Mutational analysis of a nanobody designed against a bacterial four-helix bundle protein

Target, a bacterial four-helix bundle protein: MPVWHKTLKERFATVPMYQQVIMVANELNRAQNMLTVPHEYRNALERALELTDFLSADARWRNKLKEVRRAREVMAMFYHDPQPRDTHVLQRCFIQLDCEAWKYLNGR

Starting nanobody (VHH), numbered sequentially along the chain: EVQLVESGGGLVQAGGSLRLSCAASGSTASSNTVGWYRQAPGKQRVVVASITSDGSTHYSNSVKGRFTISRDNAKNTVYLQMNSLKPEDTAVYYCWLNLGILRSYWGQGTQVTVSS

Predicted complex (target, then binder):
């Protein structure tokens, strides 16, 4: 009997906006933990880039799209830099897109 | 409240050794990613060694085989043993602790100078 699963893109679209930016920030934190392991660092950035592209396609972000695109541009620059870079500034960029994300992190 | 205090830097002849220490307070370093960065004059800060949360150790190619990172959980202290030092190892060395999203902490830095 086949089991039907939603795609990652479809599942991401059902997630509240604050959780979407936390999901991106989680991948950026994984990259931060892997600064000495370039292939794991890049793998985490690839996942963050994919989630950011899903975020850009979500109509709920229409009024923040310039900010999302700028953050994605910087993230792509990190991905292509042969020297892994501290991702703290990128994490802040995403968490600042949504005040509920900031509240969630402070409450943990 | 989280504080990282480095010590053990100084002036040393090429081929010599130094041991850096990083005492953490206000949070535990155990089970979290910890590491050492360095910044040479005019260059960006780069990671040279880390212990990831699973306990495995990693090194940049420039220090592999010469530097050893370790952790004493009872003392909440991270160490960097630096052997076979070269003039290109001259830098400010920073201890680093990652507690999660937006919770990376760095120490004040300790100067290491390797003379030829």
């Amino acid at each position: 009997m086949p089991v039907w699963h939603k795609t990652l893109k479809e599942r991401f679209a059902t997630v509240p906006m604050y959780q979407q930016v936390i999901m991106v920030a989680n991948e950026l934190n994984r990259a931060q933990n892997m600064l000495t392991v370039p292939h794991e660092y890049r793998n985490a950035l690839e996942r963050a880039l994919e989630l950011t592209d899903f975020l850009s396609a979500d109509a709920r972000w229409r009024n923040k799209l310039k900010e999302v695109r700028r953050a994605r541009e910087v993230m792509a620059m990190f991905y292509h830099d042969p020297q892994p870079r501290d991702t703290h500034v990128l994490q802040r960029c995403f968490i600042q897109l949504d005040c509920e994300a900031w509240k969630y992190l402070n409450g943990r | 409240e989280v504080q990282l205090v480095e010590s053990g830097g100084g002036l040393v002849q090429a081929g010599g050794s130094l041991r850096l220490s990083c005492a953490a307070s206000g949070s535990t370093a155990s089970s979290n990613t910890v590491g050492w960065y360095r910044q040479a004059p005019g260059k960006q800060r780069v990671v040279v060694a880390s212990i990831t949360s699973d306990g495995s150790t990693h090194y940049s190619n420039s220090v592999k085989g010469r530097f050893t990172i370790s952790r004493d959980n009872a003392k909440n202290t991270v160490y960097l043993q630096m052997n076979s030092l070269k003039p290109e190892d001259t830098a400010v060395y920073y201890c680093w602790l990652n507690l999660g999203i937006l919770r990376s902490y760095w120490g004040q830095g300790t100067q290491v100078t390797v003379s030829s």

All structures and effects on binding were computed predictions, not measurements.

Design 1. The CDR3 mutation p.Arg103Asp was predicted to weaken binding greatly relative to the starting nanobody. Binder Arg103 had lain near target Arg108, so reversing its charge could in principle have turned repulsion into attraction. Instead, no reliable complex was modelled, a result the contacts did not explain.

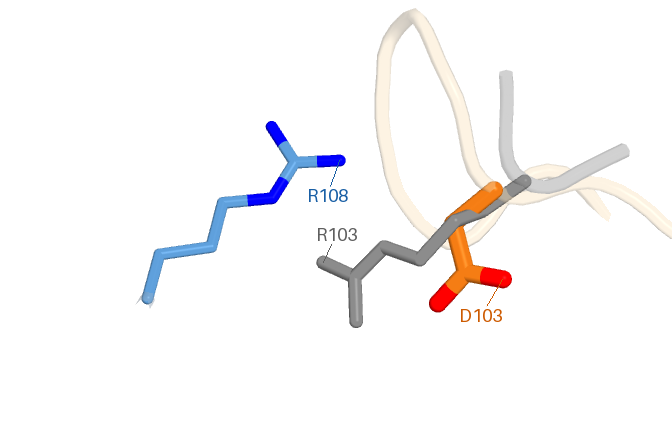
Close-up of p.Arg103Asp overlaid on the earlier pose, with the old side chain in gray, the new one in orange and target Arg108 in blue. These views use one predicted model apiece and draw its polar contacts as dashes; the discussion ignores those that don't recur across predictions.

Design 2. With p.Ile101Arg, also in CDR3, predicted binding became much weaker. Binder Ile101 had rested against target Ala25, Asn26, Ile95 and Leu105, a largely nonpolar helical surface. A long, charged arginine was probably ill suited to this patch, and the variant had no dependable binding mode.

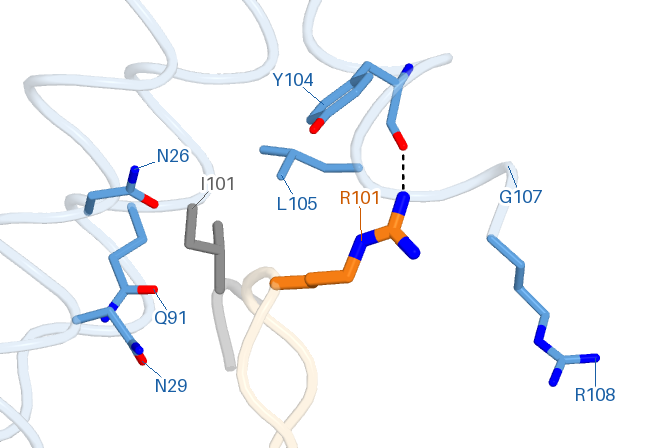
The p.Ile101Arg site with target Asn26, Asn29, Gln91, Leu105 and Arg108.

Design 3. The CDR2 mutation p.Tyr59Asp was predicted to strengthen binding, and this design became the current lead. Tyrosine and aspartate alike only grazed target Thr36. Elsewhere, binder Ser50 gained packing against target Thr36, and binder Ile101 against target Asn29. The benefit may therefore have been indirect, arising from a small adjustment in how the nanobody sat. Asp59 was carried forward.

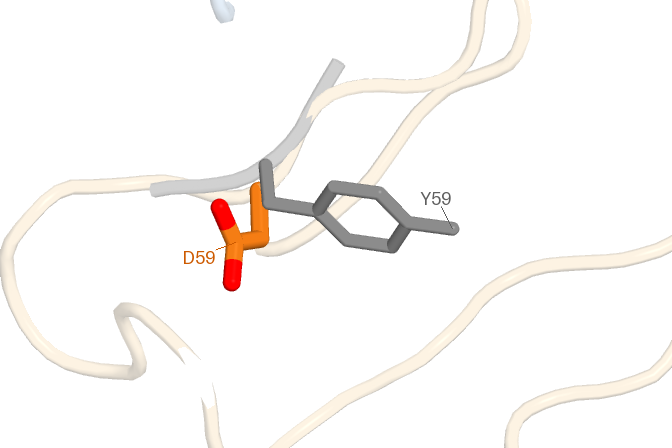
The p.Tyr59Asp site, with no target residue near enough to be drawn.

Design 4. Introducing p.Leu102Ile into CDR3 was predicted to weaken binding sharply compared with the current lead. Binder Leu102 had nestled among target His88, Gln91, Arg92, Ile95 and Trp102, its backbone hydrogen-bonded to Gln91. The variant could not be placed with confidence. Isoleucine matches leucine in size but branches nearer the backbone, which suggested that shape mattered here as well as hydrophobicity.

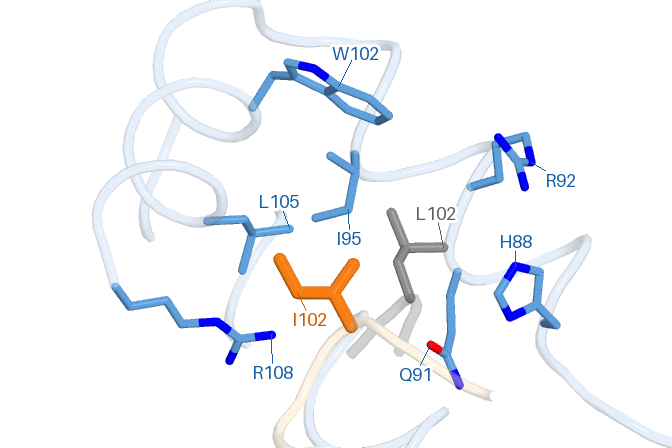
Overlay of p.Leu102Ile on the earlier pose, among target His88, Gln91, Arg92, Ile95 and Trp102.

Design 5. For p.Asn98Ser in CDR3, the prediction was much weaker binding. Binder Asn98 had formed hydrogen bonds with Asn29 and Asn33 on a target helix. Serine is also polar, but its shorter side chain probably could not reproduce the reach and bonding pattern of the amide. No convincing complex emerged.

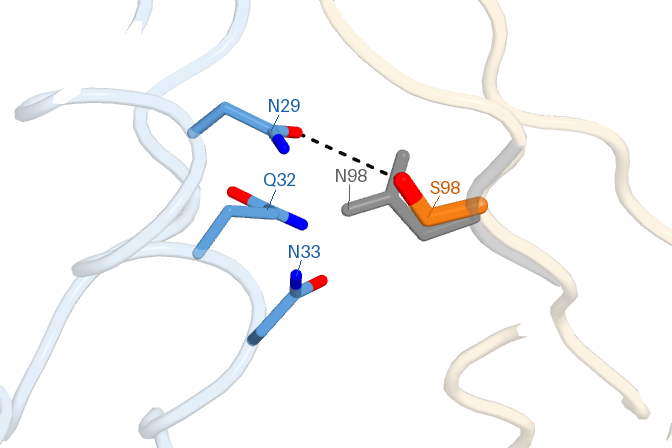
The p.Asn98Ser site with target Asn29, Gln32 and Asn33.

Design 6. The CDR3 mutation p.Ser104His was predicted to leave binding essentially unchanged. Binder Ser104 had only brushed target Gln32 and His88, whereas histidine packed against both and hydrogen-bonded to target Asn29 and Gln91. However, binder Val46, Ile101 and Leu102 lost their packing against target Gln83, Asn29 and His88, respectively. These losses may have offset the gains, and the mutation was not kept.

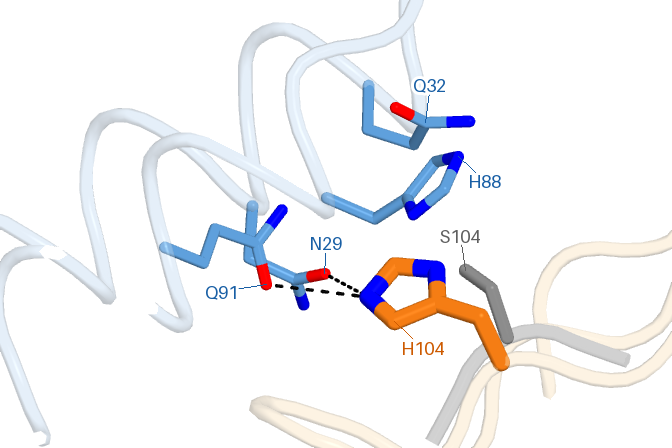
Close-up of p.Ser104His beside target Asn29, Gln32, His88 and Gln91.

Design 7. In CDR2, p.His58Leu was predicted to weaken binding severely. Binder His58 had leaned on Val37 in a target loop. Although leucine is ordinarily a good partner for valine, the variant lacked a well-defined bound orientation. The flat shape or the polarity of the histidine ring may have been needed.

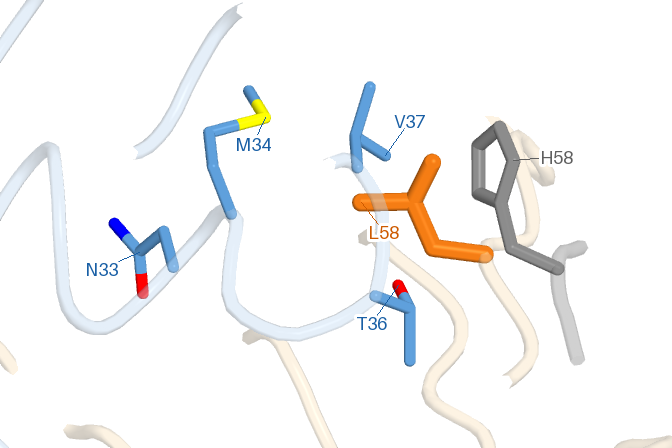
Overlay of p.His58Leu on the earlier pose, with target Asn33, Met34, Thr36 and Val37.

Design 8. The mutation p.Asn98Val in CDR3 greatly weakened predicted binding. A valine side chain cannot form hydrogen bonds like those that had linked binder Asn98 to target Asn29 and Asn33. The complex was not modelled reliably, plausibly because these target amides were left facing a nonpolar group.

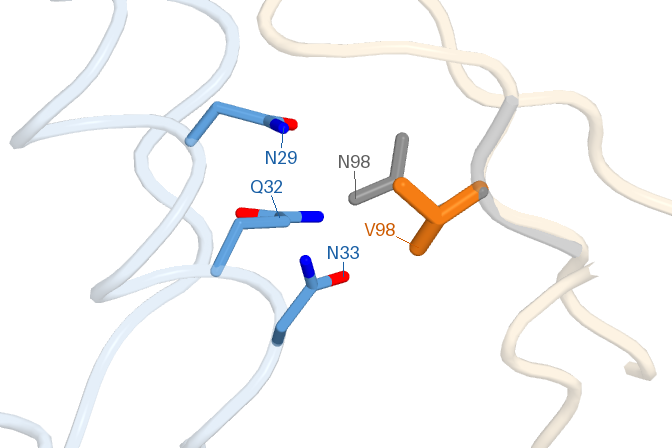
The mutation p.Asn98Val superimposed on the earlier pose, near target Asn29, Gln32 and Asn33.

Design 9. At the same position, p.Asn98Tyr was predicted to weaken binding by a wide margin. Tyrosine can form hydrogen bonds, but its hydroxyl lies at the far end of a bulky ring. It probably overshot target Asn29 and Asn33, the partners of binder Asn98, although no trustworthy structure was available to confirm this.

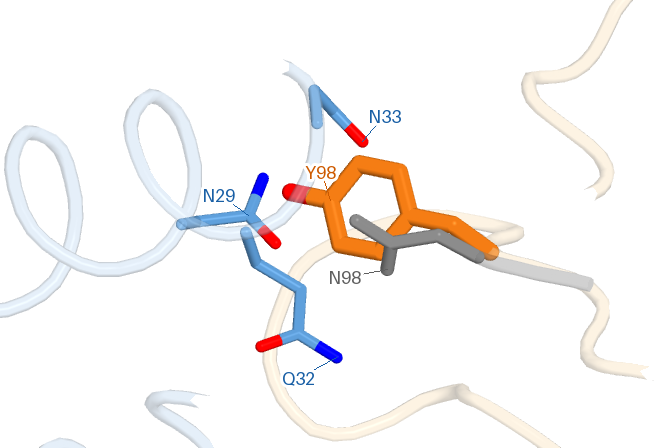
Overlay of p.Asn98Tyr on the earlier pose, with target Asn29, Gln32 and Asn33.

Design 10. With the CDR2 mutation p.Thr52Tyr, binding was predicted to be far weaker. The compact side chain of binder Thr52 had sat against target Met34. A large aromatic ring may have crowded this spot, where the target helix gave way to a loop, and the position of the nanobody became uncertain.

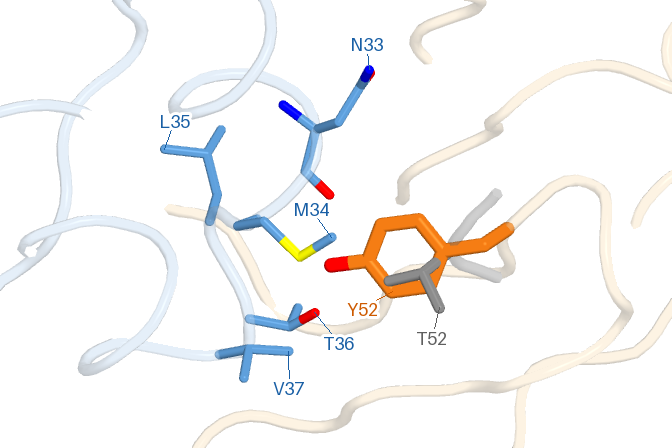
The mutation p.Thr52Tyr laid onto the earlier pose, beside target residues Asn33 to Val37.

Design 11. The CDR3 mutation p.Gly100Arg was predicted to weaken binding greatly. Binder Gly100 had made only glancing contact with target Asn29 and Gln91, while arginine brought a positive charge close to target Arg108. Binder Ser104 gained a hydrogen bond to target His88, but binder Val46, Ser50 and Trp96 lost packing against target Gln83, Thr36 and Gln32, respectively. Repulsion and added bulk probably loosened the wider interface.

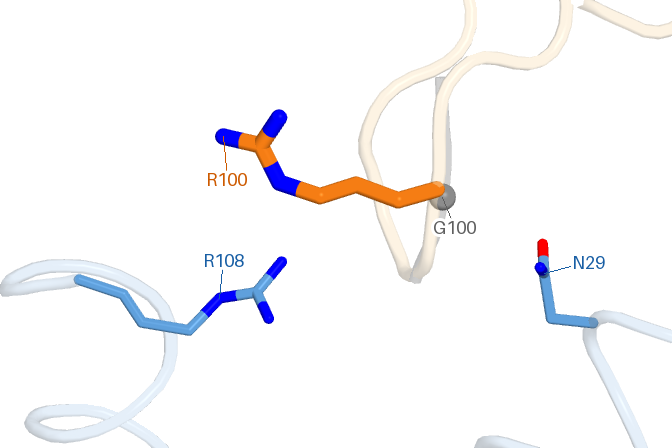
The p.Gly100Arg site with target Asn29 and Arg108.

Design 12. Shortening a CDR3 side chain through p.Ile101Val made predicted binding much weaker. In the current lead, Ile101 contacted target Ala25, Asn26, Asn29, Ile95 and Leu105, and its backbone hydrogen-bonded to target Arg108. Valine is smaller by just a methylene group, yet it gave no dependable complex. The patch seemed to require a nonpolar side chain large enough to fill it.

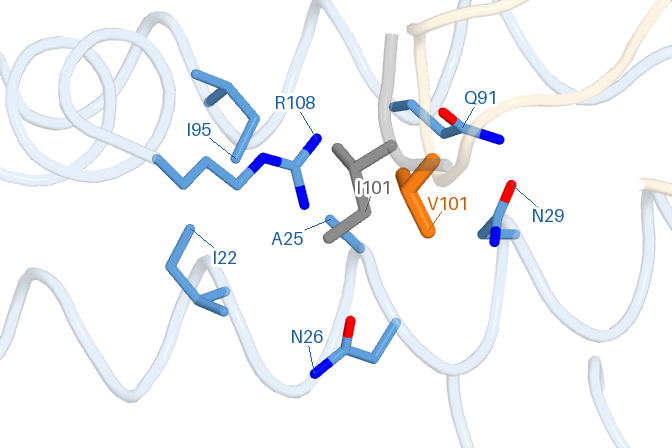
Overlay of p.Ile101Val on the earlier pose, with target Ile22, Ala25, Asn26, Asn29, Ile95 and Arg108.

Design 13. For p.Ser104Trp in CDR3, a large weakening of binding was predicted. The marginal contact of binder Ser104 with target Gln32 and His88 had left some room, as the tolerance of histidine suggested. The larger indole ring probably exceeded that space, and no clear binding mode was found.

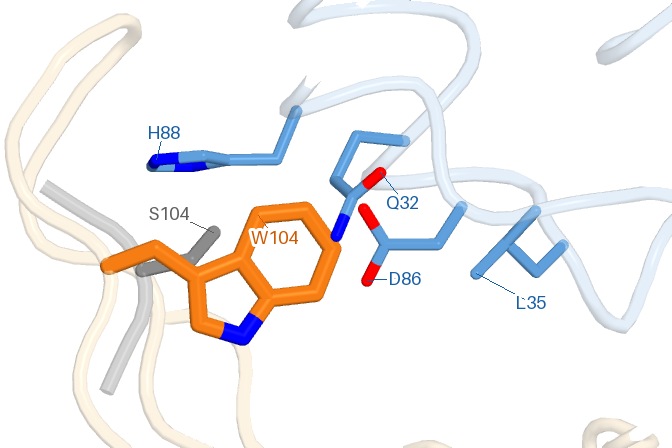
The mutation p.Ser104Trp superimposed on the earlier pose, with target Gln32, Leu35, Asp86 and His88.

Design 14. The CDR3 mutation p.Leu102Phe was predicted to weaken binding severely. Phenylalanine still touched target Arg92 and Trp102, but lost the packing against target His88, Gln91 and Ile95 and the backbone hydrogen bond to Gln91. The nanobody shifted, binder Tyr37 lost its hydrogen bond to target Asp86, and binder Ser50 no longer packed against target Thr36. The ring apparently could not settle into the space that leucine had occupied.

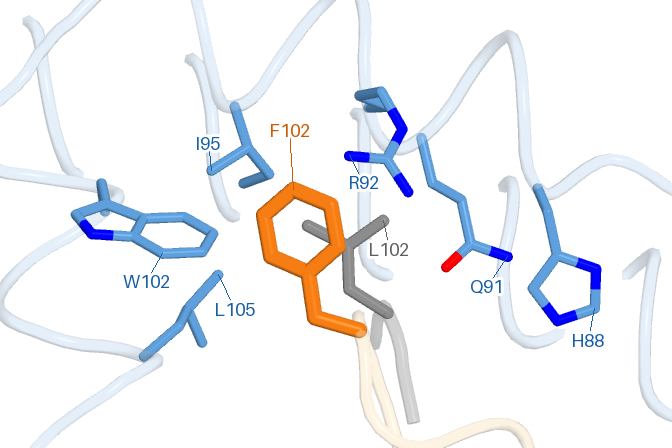
Close-up of p.Leu102Phe among target His88, Gln91, Arg92, Ile95, Trp102 and Leu105.

Design 15. With p.Asn98Phe in CDR3, binding was predicted to weaken sharply. Phenylalanine added bulk and offered no polar group to replace the hydrogen bonds to target Asn29 and Asn33, and the complex could not be modelled with confidence. Together with the serine, valine and tyrosine variants, this pointed to a need for both the size and the polarity of asparagine.

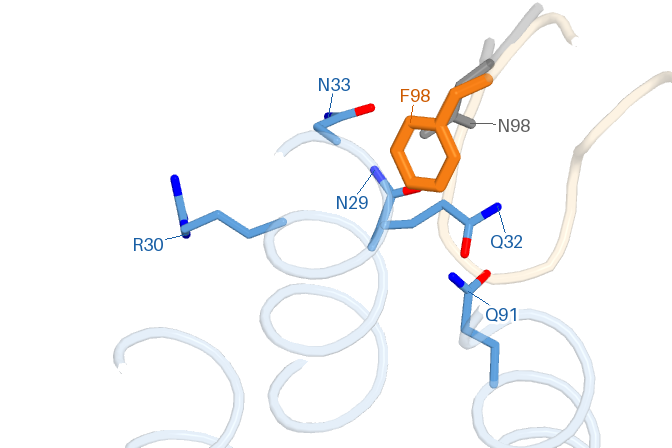
Overlay of p.Asn98Phe on the earlier pose, with target Asn29, Arg30, Gln32, Asn33 and Gln91.

Design 16. Neutralizing a CDR3 charge with p.Arg103Gln was predicted to weaken binding greatly. Like aspartate, glutamine removed the positive charge near target Arg108 and yielded no reliable complex. The contacts again offered no explanation; binder Arg103 may have had another role, such as supporting the conformation of its loop.

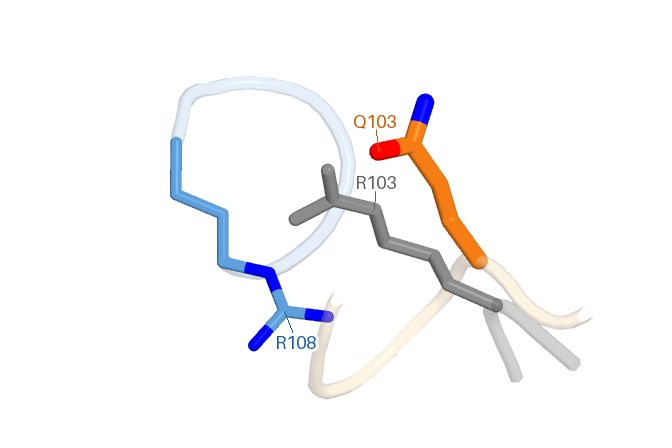
The mutation p.Arg103Gln laid onto the earlier pose, beside target Arg108.

Design 17. The CDR3 mutation p.Ser104Asn was predicted to strengthen binding greatly. Where serine had scarcely reached the target, binder Asn104 packed against target Gln32 and hydrogen-bonded to target His88. Binder Asn98 exchanged its hydrogen bond to target Asn33 for a packing contact, and binder Val46 and Ser50 lost packing against target Gln83 and Thr36, respectively. Asparagine seemed long enough to engage its polar neighbours without the bulk of a ring. This design became the current lead.

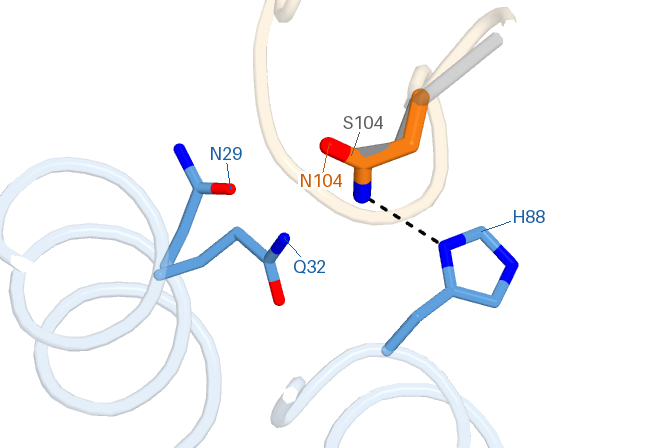
The p.Ser104Asn site with target Asn29, Gln32 and His88.

Design 18. In CDR2, p.Thr52Ser was predicted to make binding far weaker than that of the current lead. Serine kept the hydroxyl of binder Thr52 but lacked its methyl group, which may have supplied the packing against target Met34. The bound orientation was left uncertain, and threonine was retained.

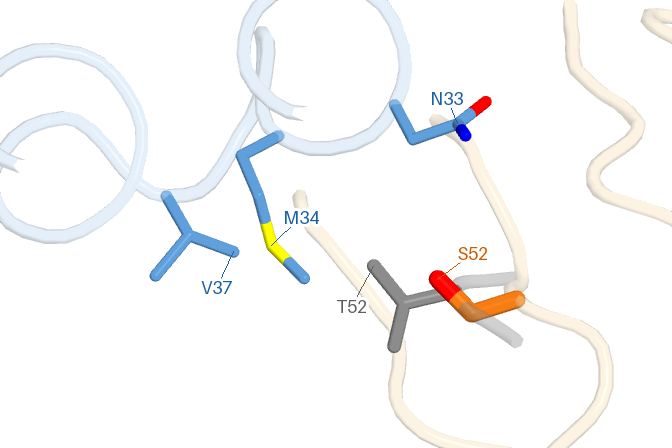
Overlay of p.Thr52Ser on the earlier pose, with target Asn33, Met34 and Val37.

The best design overall was design 17, p.Tyr59Asp + p.Ser104Asn. It had a confidently modelled interface and was predicted to bind far more strongly than the starting nanobody.

Final sequence: EVQLVESGGGLVQAGGSLRLSCAASGSTASSNTVGWYRQAPGKQRVVVASITSDGSTHDSNSVKGRFTISRDNAKNTVYLQMNSLKPEDTAVYYCWLNLGILRNYWGQGTQVTVSS

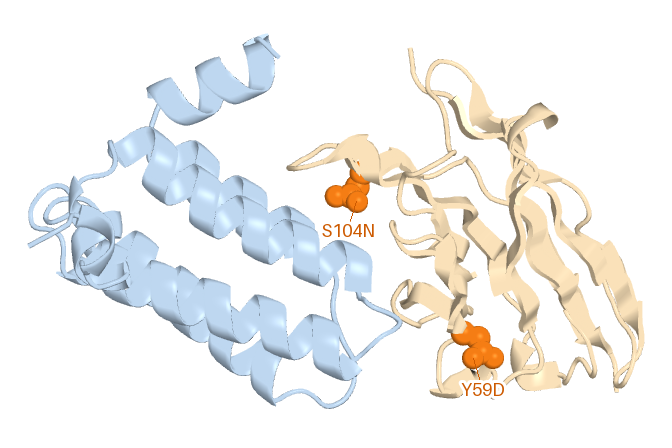
The whole final complex, with the target in pale blue, the nanobody in pale orange and the side chains of binder Asp59 and Asn104 as orange spheres.

The predictions favored a binder whose CDR3 fitted closely against the target helices. Binder Ile101 covered the patch around target Ala25, Ile95 and Leu105, while binder Leu102 lay among target His88, Gln91, Arg92, Ile95 and Trp102. Both sites appeared to need aliphatic side chains of a particular size and shape. Beside them, small amides suited the polar surface: binder Asn98 against target Asn29 and Asn33, and binder Asn104 against target Gln32 and His88.

Outside CDR3, the predictions favored a compact threonine at binder position 52 against target Met34, histidine at 58 against target Val37, and aspartate over tyrosine at the peripheral position 59. Binder Thr33 also contacted target Asn33, binder Tyr37 and Trp96 met target Gln32 (Tyr37 also reaching Asp86), and binder Val47 and Ser50 met the target loop at Thr36, but these positions were not varied.

The predictions disfavored aromatic residues at binder positions 52, 98 and 102, tryptophan at 104, and arginine at 100 or 101. They also argued against replacing binder Arg103, despite its proximity to target Arg108. Even the conservative mutations p.Thr52Ser, p.Ile101Val and p.Leu102Ile greatly weakened predicted binding. The favored course was to preserve the established contacts and modestly extend a polar side chain that had only just reached the target.